Designing a minibinder for a Hathewaya chorismate mutase/prephenate dehydratase

Our target is the bifunctional chorismate mutase/prephenate dehydratase from Hathewaya, possibly just one domain of it: MEDIKNIRREIDNIDKELVRIFEERLNLSLKVMEYKKERSLPILDKNREEQVIKQAKENLNNIKYEEYLEDFFTKLMEISKKVQYHVGYKE

We start from this 64-residue minibinder: SMELADQFFDKYFDGELTKEDAIQFREKFLIEEERAKKEGSKEAKKEIFIIQWAFQVIKEHLSQ

The two are predicted to dock like this:
């Protein structure tokens, strides 16, 4: 029978990876904003956001998680926009 | 100015931006964009970028 302390340790290790990847993704989002700002391009791109979710679903192995994956990426993109405004635009 | 943008985006990010708010902010942003276009400074160009972002949000919000 698997011990809950071992399961929580595995979750903690995954969370460390999630934080690292999250930070990297935010840094890339800031680079995208700078590119668009320099070229006077629109910051919002609805087609791109839809494609991000589509690709995430294509990478998903367990279809039972599809709805939750979509919620996750939707929130992730919302957070990225907040960071672009508060960190990227305002400093 | 930065204060107008902060008021708008705070409401937007907090999920508190109404259609009535969007219409009122649009009018204010139009005035600020015209002023900034005439000024032409680096700060004014930065203002125009953020105002254009606000216009995208407003357009999306009013189309729903």
């Amino acid at each position: 029978m698997e011990d809950i302390k071992n399961i929580r340790r595995e979750i903690d290790n995954i969370d460390k990876e999630l934080v690292r990847i999250f930070e990297e993704r935010l840094n890339l989002s800031l680079k995208v904003m700078e590119y668009k700002k320099e070229r006077s391009l629109p910051i919002l791109d609805k087609n791109r956001e839809e494609q991000v979710i589509k690709q995430a679903k294509e990478n998903l192995n367990n279809i039972k998680y599809e709805e939750y994956l979509e919620d996750f990426f939707t929130k992730l993109m919302e957070i990225s926009k907040k960071v672009q405004y508060h960190v990227g635009y305002k400093e | 100015s930065m204060e107008l943008a902060d008021q708008f985006f705070d409401k937007y990010f907090d999920g508190e931006l109404t259609k009535e708010d969007a219409i009122q902010f649009r009018e204010k942003f139009l005035i600020e964009e015209e002023r900034a276009k005439k000024e032409g400074s680096k700060e004014a160009k930065k203002e125009i970028f953020i105002i254009q972002w606000a216009f995208q949000v407003i357009k999306e919000h009013l189309s729903q």

The structures and binding effects we discuss, however plausible, are computed and have not been measured.

Our first candidate, with asparagine in place of Lys46 in the binder's third helix, shows improved predicted binding. The lysine rests against the target's Tyr89, whereas asparagine only grazes that ring and the target's Lys37. Removing a positive charge near Lys37 may help, though the contacts alone don't explain the gain. This becomes the baseline.

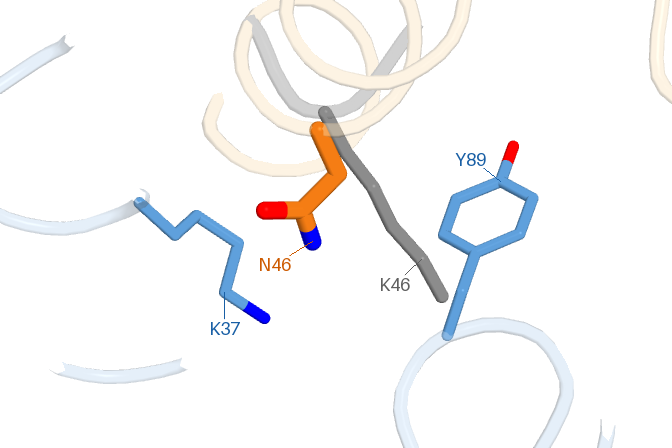
Asparagine in place of Lys46, with the old side chain gray, the new one orange, and the target's Lys37 and Tyr89 blue. Throughout, dashed lines are the polar contacts of just the one model drawn; the text counts only contacts that most of the models share.

With alanine in place of Ile50, on the same helix, the model looks like a far worse binder than the baseline. Isoleucine lies against both Tyr85 and Tyr89 of the target. Alanine keeps Tyr89, adding a backbone hydrogen bond, but loses Tyr85. A methyl group is probably too small to cover both rings, so we keep isoleucine.

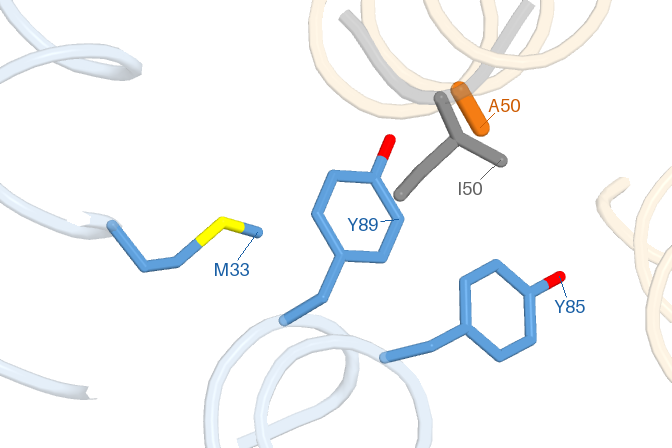
Alanine in place of Ile50, with the target's Met33, Tyr85 and Tyr89.

When we put isoleucine in place of Trp53 and aspartate in place of Gln56, the complex is predicted to form much less readily. In the baseline, the tryptophan nestles among the target's Ile43, Leu44, Lys81, Gln84 and Tyr85, while the glutamine hydrogen-bonds to the backbone of Ile43 and Leu44. This candidate has no reliable placement on the target, and we can't separate the two effects.

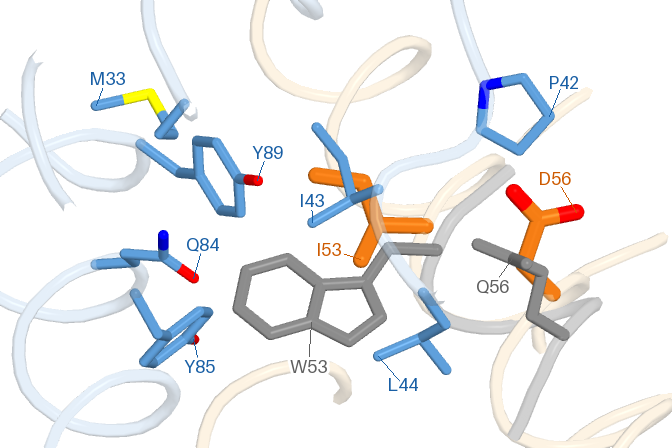
Isoleucine in place of Trp53 and aspartate in place of Gln56, with target residues including Ile43, Leu44 and Tyr85.

Leucine in place of Ala5, together with serine in place of Trp53, badly hurts predicted binding. Ala5, in the first helix, makes a backbone hydrogen bond to the target's Tyr85, but after these substitutions the model can't settle on a bound arrangement. Losing the large indole ring is a plausible cause, although leucine could also crowd the tyrosine.

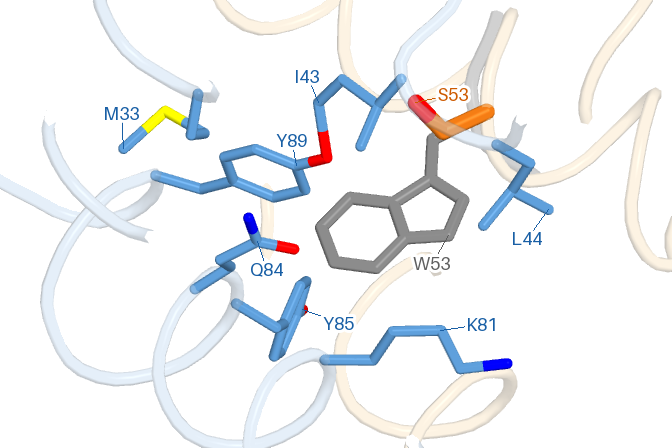
Serine in place of Trp53, with target residues including Ile43, Leu44, Lys81 and Tyr85.

Now we evaluate lysine in place of Gln56. This candidate is expected to bind far more weakly than the baseline. Lysine still touches the target's Leu44, but the contact with Pro42 and the backbone hydrogen bonds disappear. Glutamine's amide can both donate and accept hydrogen bonds, which likely suits this exposed loop; lysine can only donate.

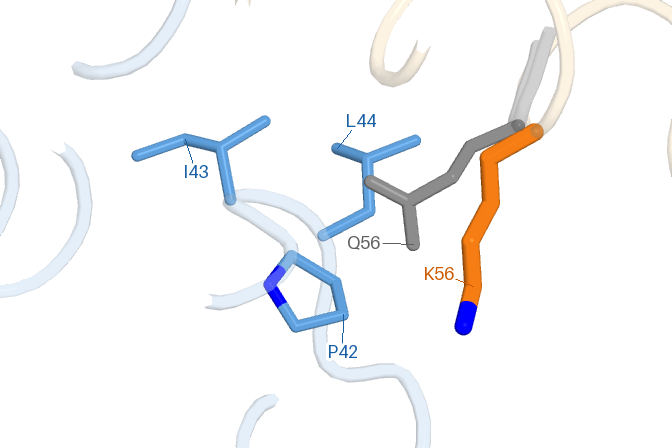
Lysine in place of Gln56, with the target's Pro42, Ile43 and Leu44.

The variant with glutamate in place of Lys28 shows essentially unchanged predicted binding. Neither side chain at this second-helix position makes lasting contact with the target, which probably explains why reversing the charge matters so little. The baseline keeps its lysine.

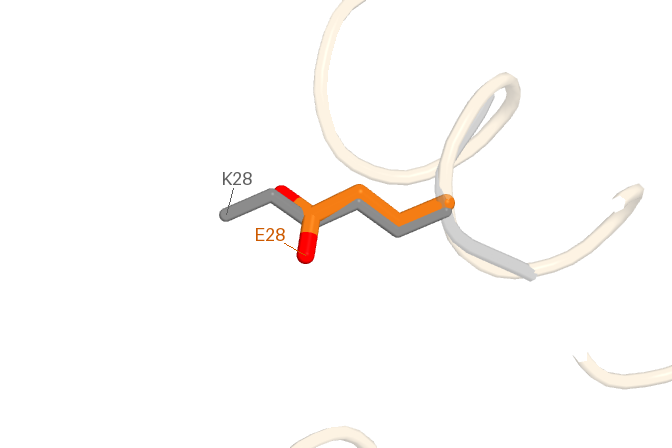
Glutamate in place of Lys28, with no target residue close enough to draw.

Aspartate in place of Ile50 gives what looks, computationally, like a much poorer binder. It barely reaches the target's Tyr85 and loses Tyr89, and the binder's Asp6 gives up its salt bridge to the target's Lys90. Alongside the alanine result, this suggests that the tyrosines need a sizeable hydrophobic partner.

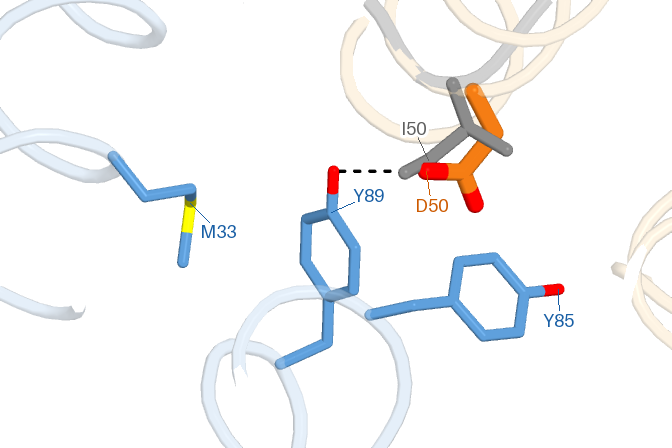
Aspartate in place of Ile50, with the target's Met33, Tyr85 and Tyr89.

With arginine in place of Phe49 and aspartate in place of Gln56, the modelled complex forms far less readily. Phenylalanine, in the third helix, lies against the target's Met33, Lys36, Lys37 and Ile43; arginine keeps only Lys37 and picks up Tyr89. Aspartate touches Leu44 but lacks glutamine's backbone hydrogen bonds. Either loss could be responsible.

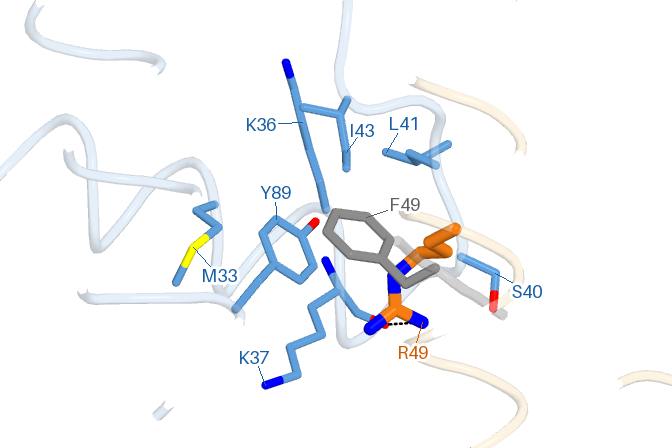
Arginine in place of Phe49, with target residues including Met33, Lys36, Lys37 and Ile43.

Arginine in place of Glu47, also in the third helix, helps predicted binding. Both side chains merely brush the target's Tyr89, so the contacts offer no explanation. We carry Arg47 forward with Asn46 as the new baseline.

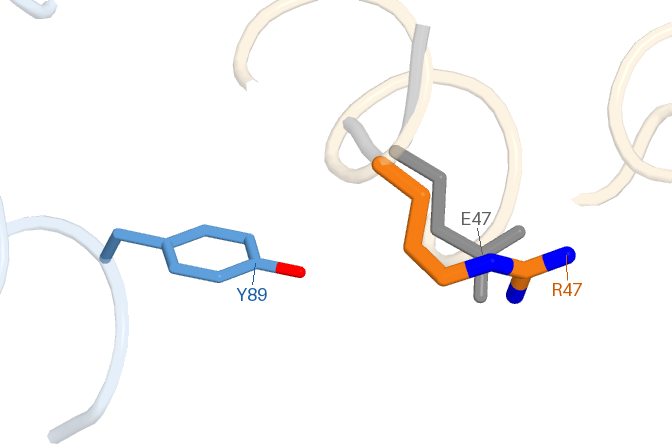
Arginine in place of Glu47, with the target's Tyr89.

Next we evaluate phenylalanine in place of Tyr12 with arginine in place of Phe49. This candidate should bind much more weakly, according to the prediction. Position 12, in the first helix, loses a faint touch on the target's Lys81, and Arg49 retains only Lys37 from phenylalanine's patch. A new salt bridge from the binder's Glu60 to the target's Lys46 apparently can't compensate.

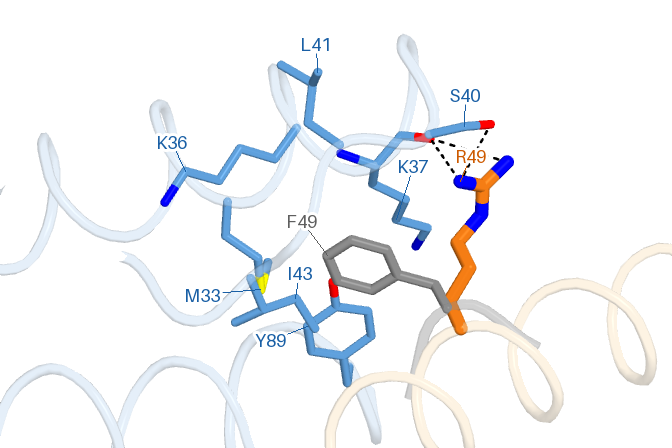
Arginine in place of Phe49, with target residues including Met33, Lys37 and Ile43.

The variant with only isoleucine in place of Trp53 shows sharply reduced predicted binding. Once again there is no dependable bound structure, and now one substitution is enough. Being hydrophobic seems insufficient here: it probably takes tryptophan's broad ring to span from the target's Ile43 and Leu44 to the helix carrying Tyr85.

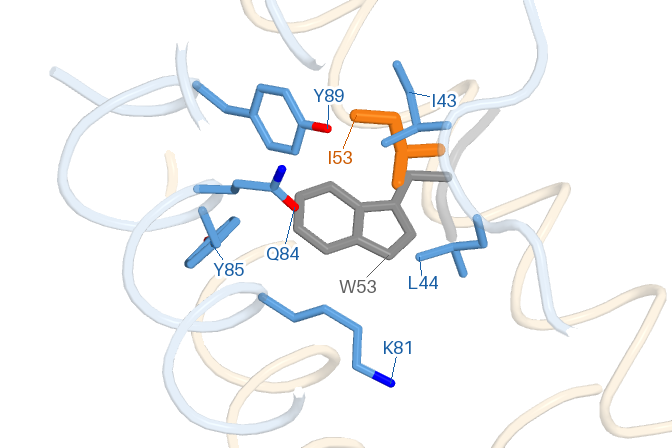
Isoleucine in place of Trp53, with target residues including Ile43, Leu44, Lys81, Gln84 and Tyr85.

Histidine in place of Phe49 looks far worse than the baseline in the model. It keeps the target's Lys36, Lys37 and Ile43, and even adds hydrogen bonds to Tyr89 and the backbone of Leu41. But like arginine it loses Met33, and the binder's Ile50 slips off Tyr85. New hydrogen bonds appear to be a poor trade for nonpolar packing here.

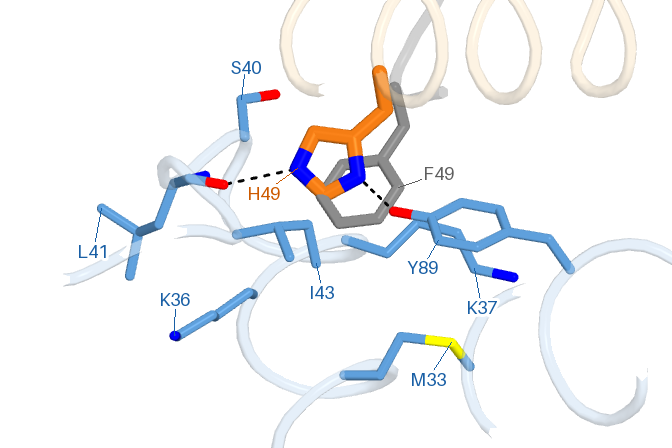
Histidine in place of Phe49, with target residues including Met33, Leu41, Ile43 and Tyr89.

Upon putting phenylalanine in place of Gln56, we predict a complex that forms much less readily. The ring only skims the target's Leu44 and can't hydrogen-bond to the loop. Lysine and aspartate lose those bonds too, which points to the amide as the useful feature.

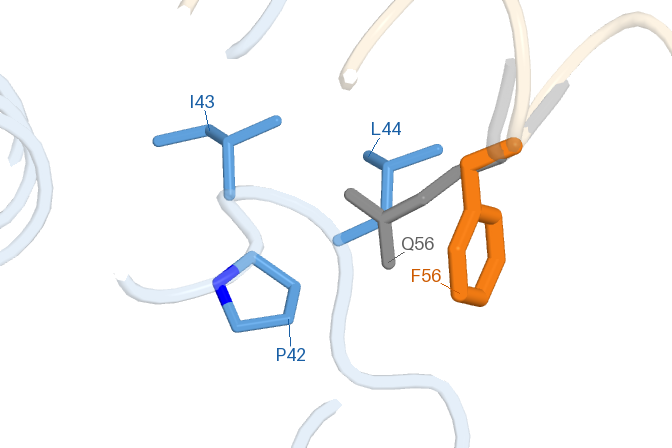
Phenylalanine in place of Gln56, with the target's Pro42, Ile43 and Leu44.

Glutamate in place of Asp6, combined with glutamine in place of Tyr12, hurts predicted binding, though less severely. The longer acid, in the first helix, keeps the salt bridge to the target's Lys90 but loses the hydrogen bonds to Tyr85. Gln12 no longer brushes the target's Lys81. Aspartate's shorter reach may fit better, but neither substitution is tested alone.

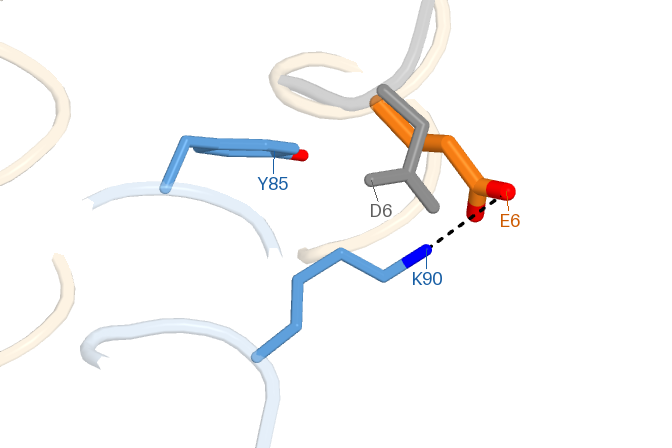
Glutamate in place of Asp6, with the target's Tyr85 and Lys90.

We then evaluate arginine in place of Phe49 by itself, and predicted binding is far weaker than the baseline's. Arginine hydrogen-bonds to the target's Tyr89 and Lys36 backbone, yet abandons Met33 and Ile43. This substitution needs no partner to do damage, plausibly because it trades hydrophobic contact for a positive charge beside the target's lysines.

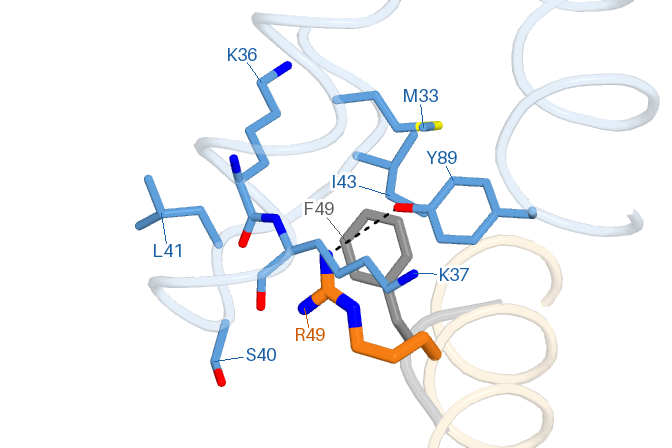
Arginine in place of Phe49, with target residues including Met33, Lys36, Ile43 and Tyr89.

The variant with leucine in place of Ala36 and glutamate in place of Lys59 shows improved predicted binding. Neither position, in the second and third helices respectively, steadily touches the target before or after, although the binder's Glu3 now leans on the target's Tyr89. The benefit may be indirect, and we can't assign it to either substitution. Both join the baseline.

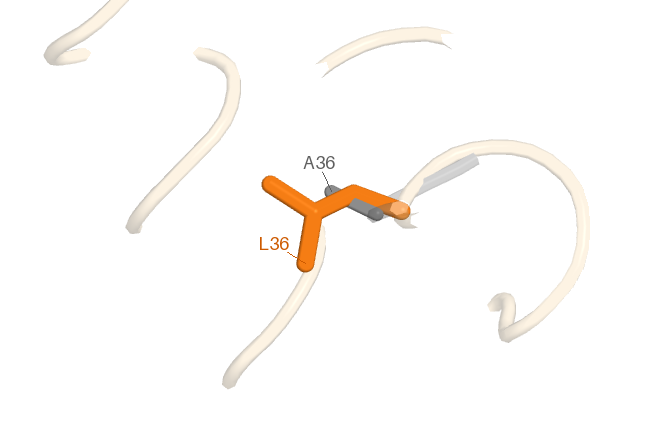
Leucine in place of Ala36, with no target residue close enough to draw.

With isoleucine in place of Phe9 and isoleucine in place of Phe49, the model looks like a much worse binder. The first phenylalanine normally rests on the target's Tyr85, and the second covers the patch around Met33. Without them, no trustworthy complex emerges. Smaller, branched side chains may fill these spaces poorly, but we can't apportion the loss, and the baseline stands.

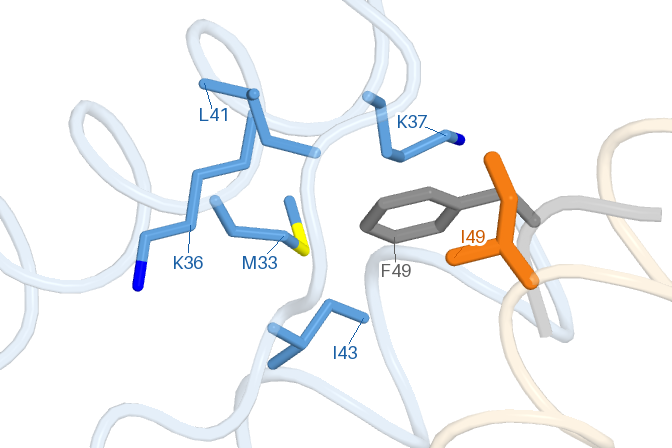
Isoleucine in place of Phe49, with target residues including Met33, Lys37 and Ile43.

Our best design therefore carries Leu36, Asn46, Arg47 and Glu59. It is predicted to bind far better than the starting design, with a confidently modelled interface, and its sequence is: SMELADQFFDKYFDGELTKEDAIQFREKFLIEEERLKKEGSKEAKNRIFIIQWAFQVIEEHLSQ

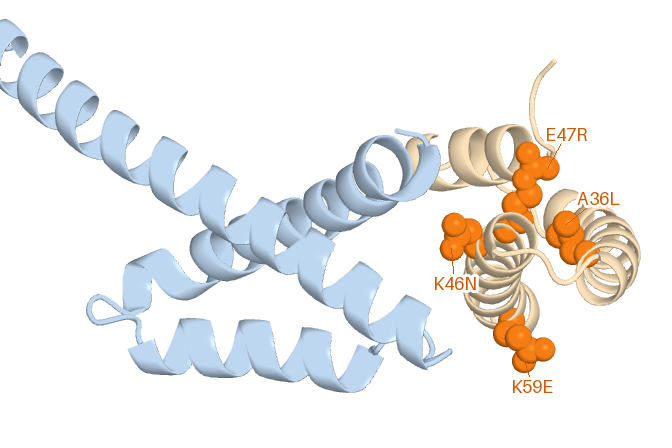
The final complex, with the target pale blue, the binder pale orange, and side chains that differ from the start as orange spheres.

So what does this target want? The predictions favor a hydrophobic core on the binder's third helix: phenylalanine at 49 against the target's Met33 and Ile43, isoleucine at 50 across Tyr85 and Tyr89, and tryptophan at 53 between Leu44 and Tyr85. Beside these, they favor glutamine at 56, bonding to the target's loop backbone. From the first helix, Asp6 links the target's Tyr85 and Lys90, while Phe9 and Phe13 pack against Tyr85, though their individual contributions are untested.

The predictions argue against shrinking the core side chains, making them polar or charged, or giving up the amide at 56, even when new hydrogen bonds appear. The modelled gains come at the edge of the interface or away from it, with that core left intact.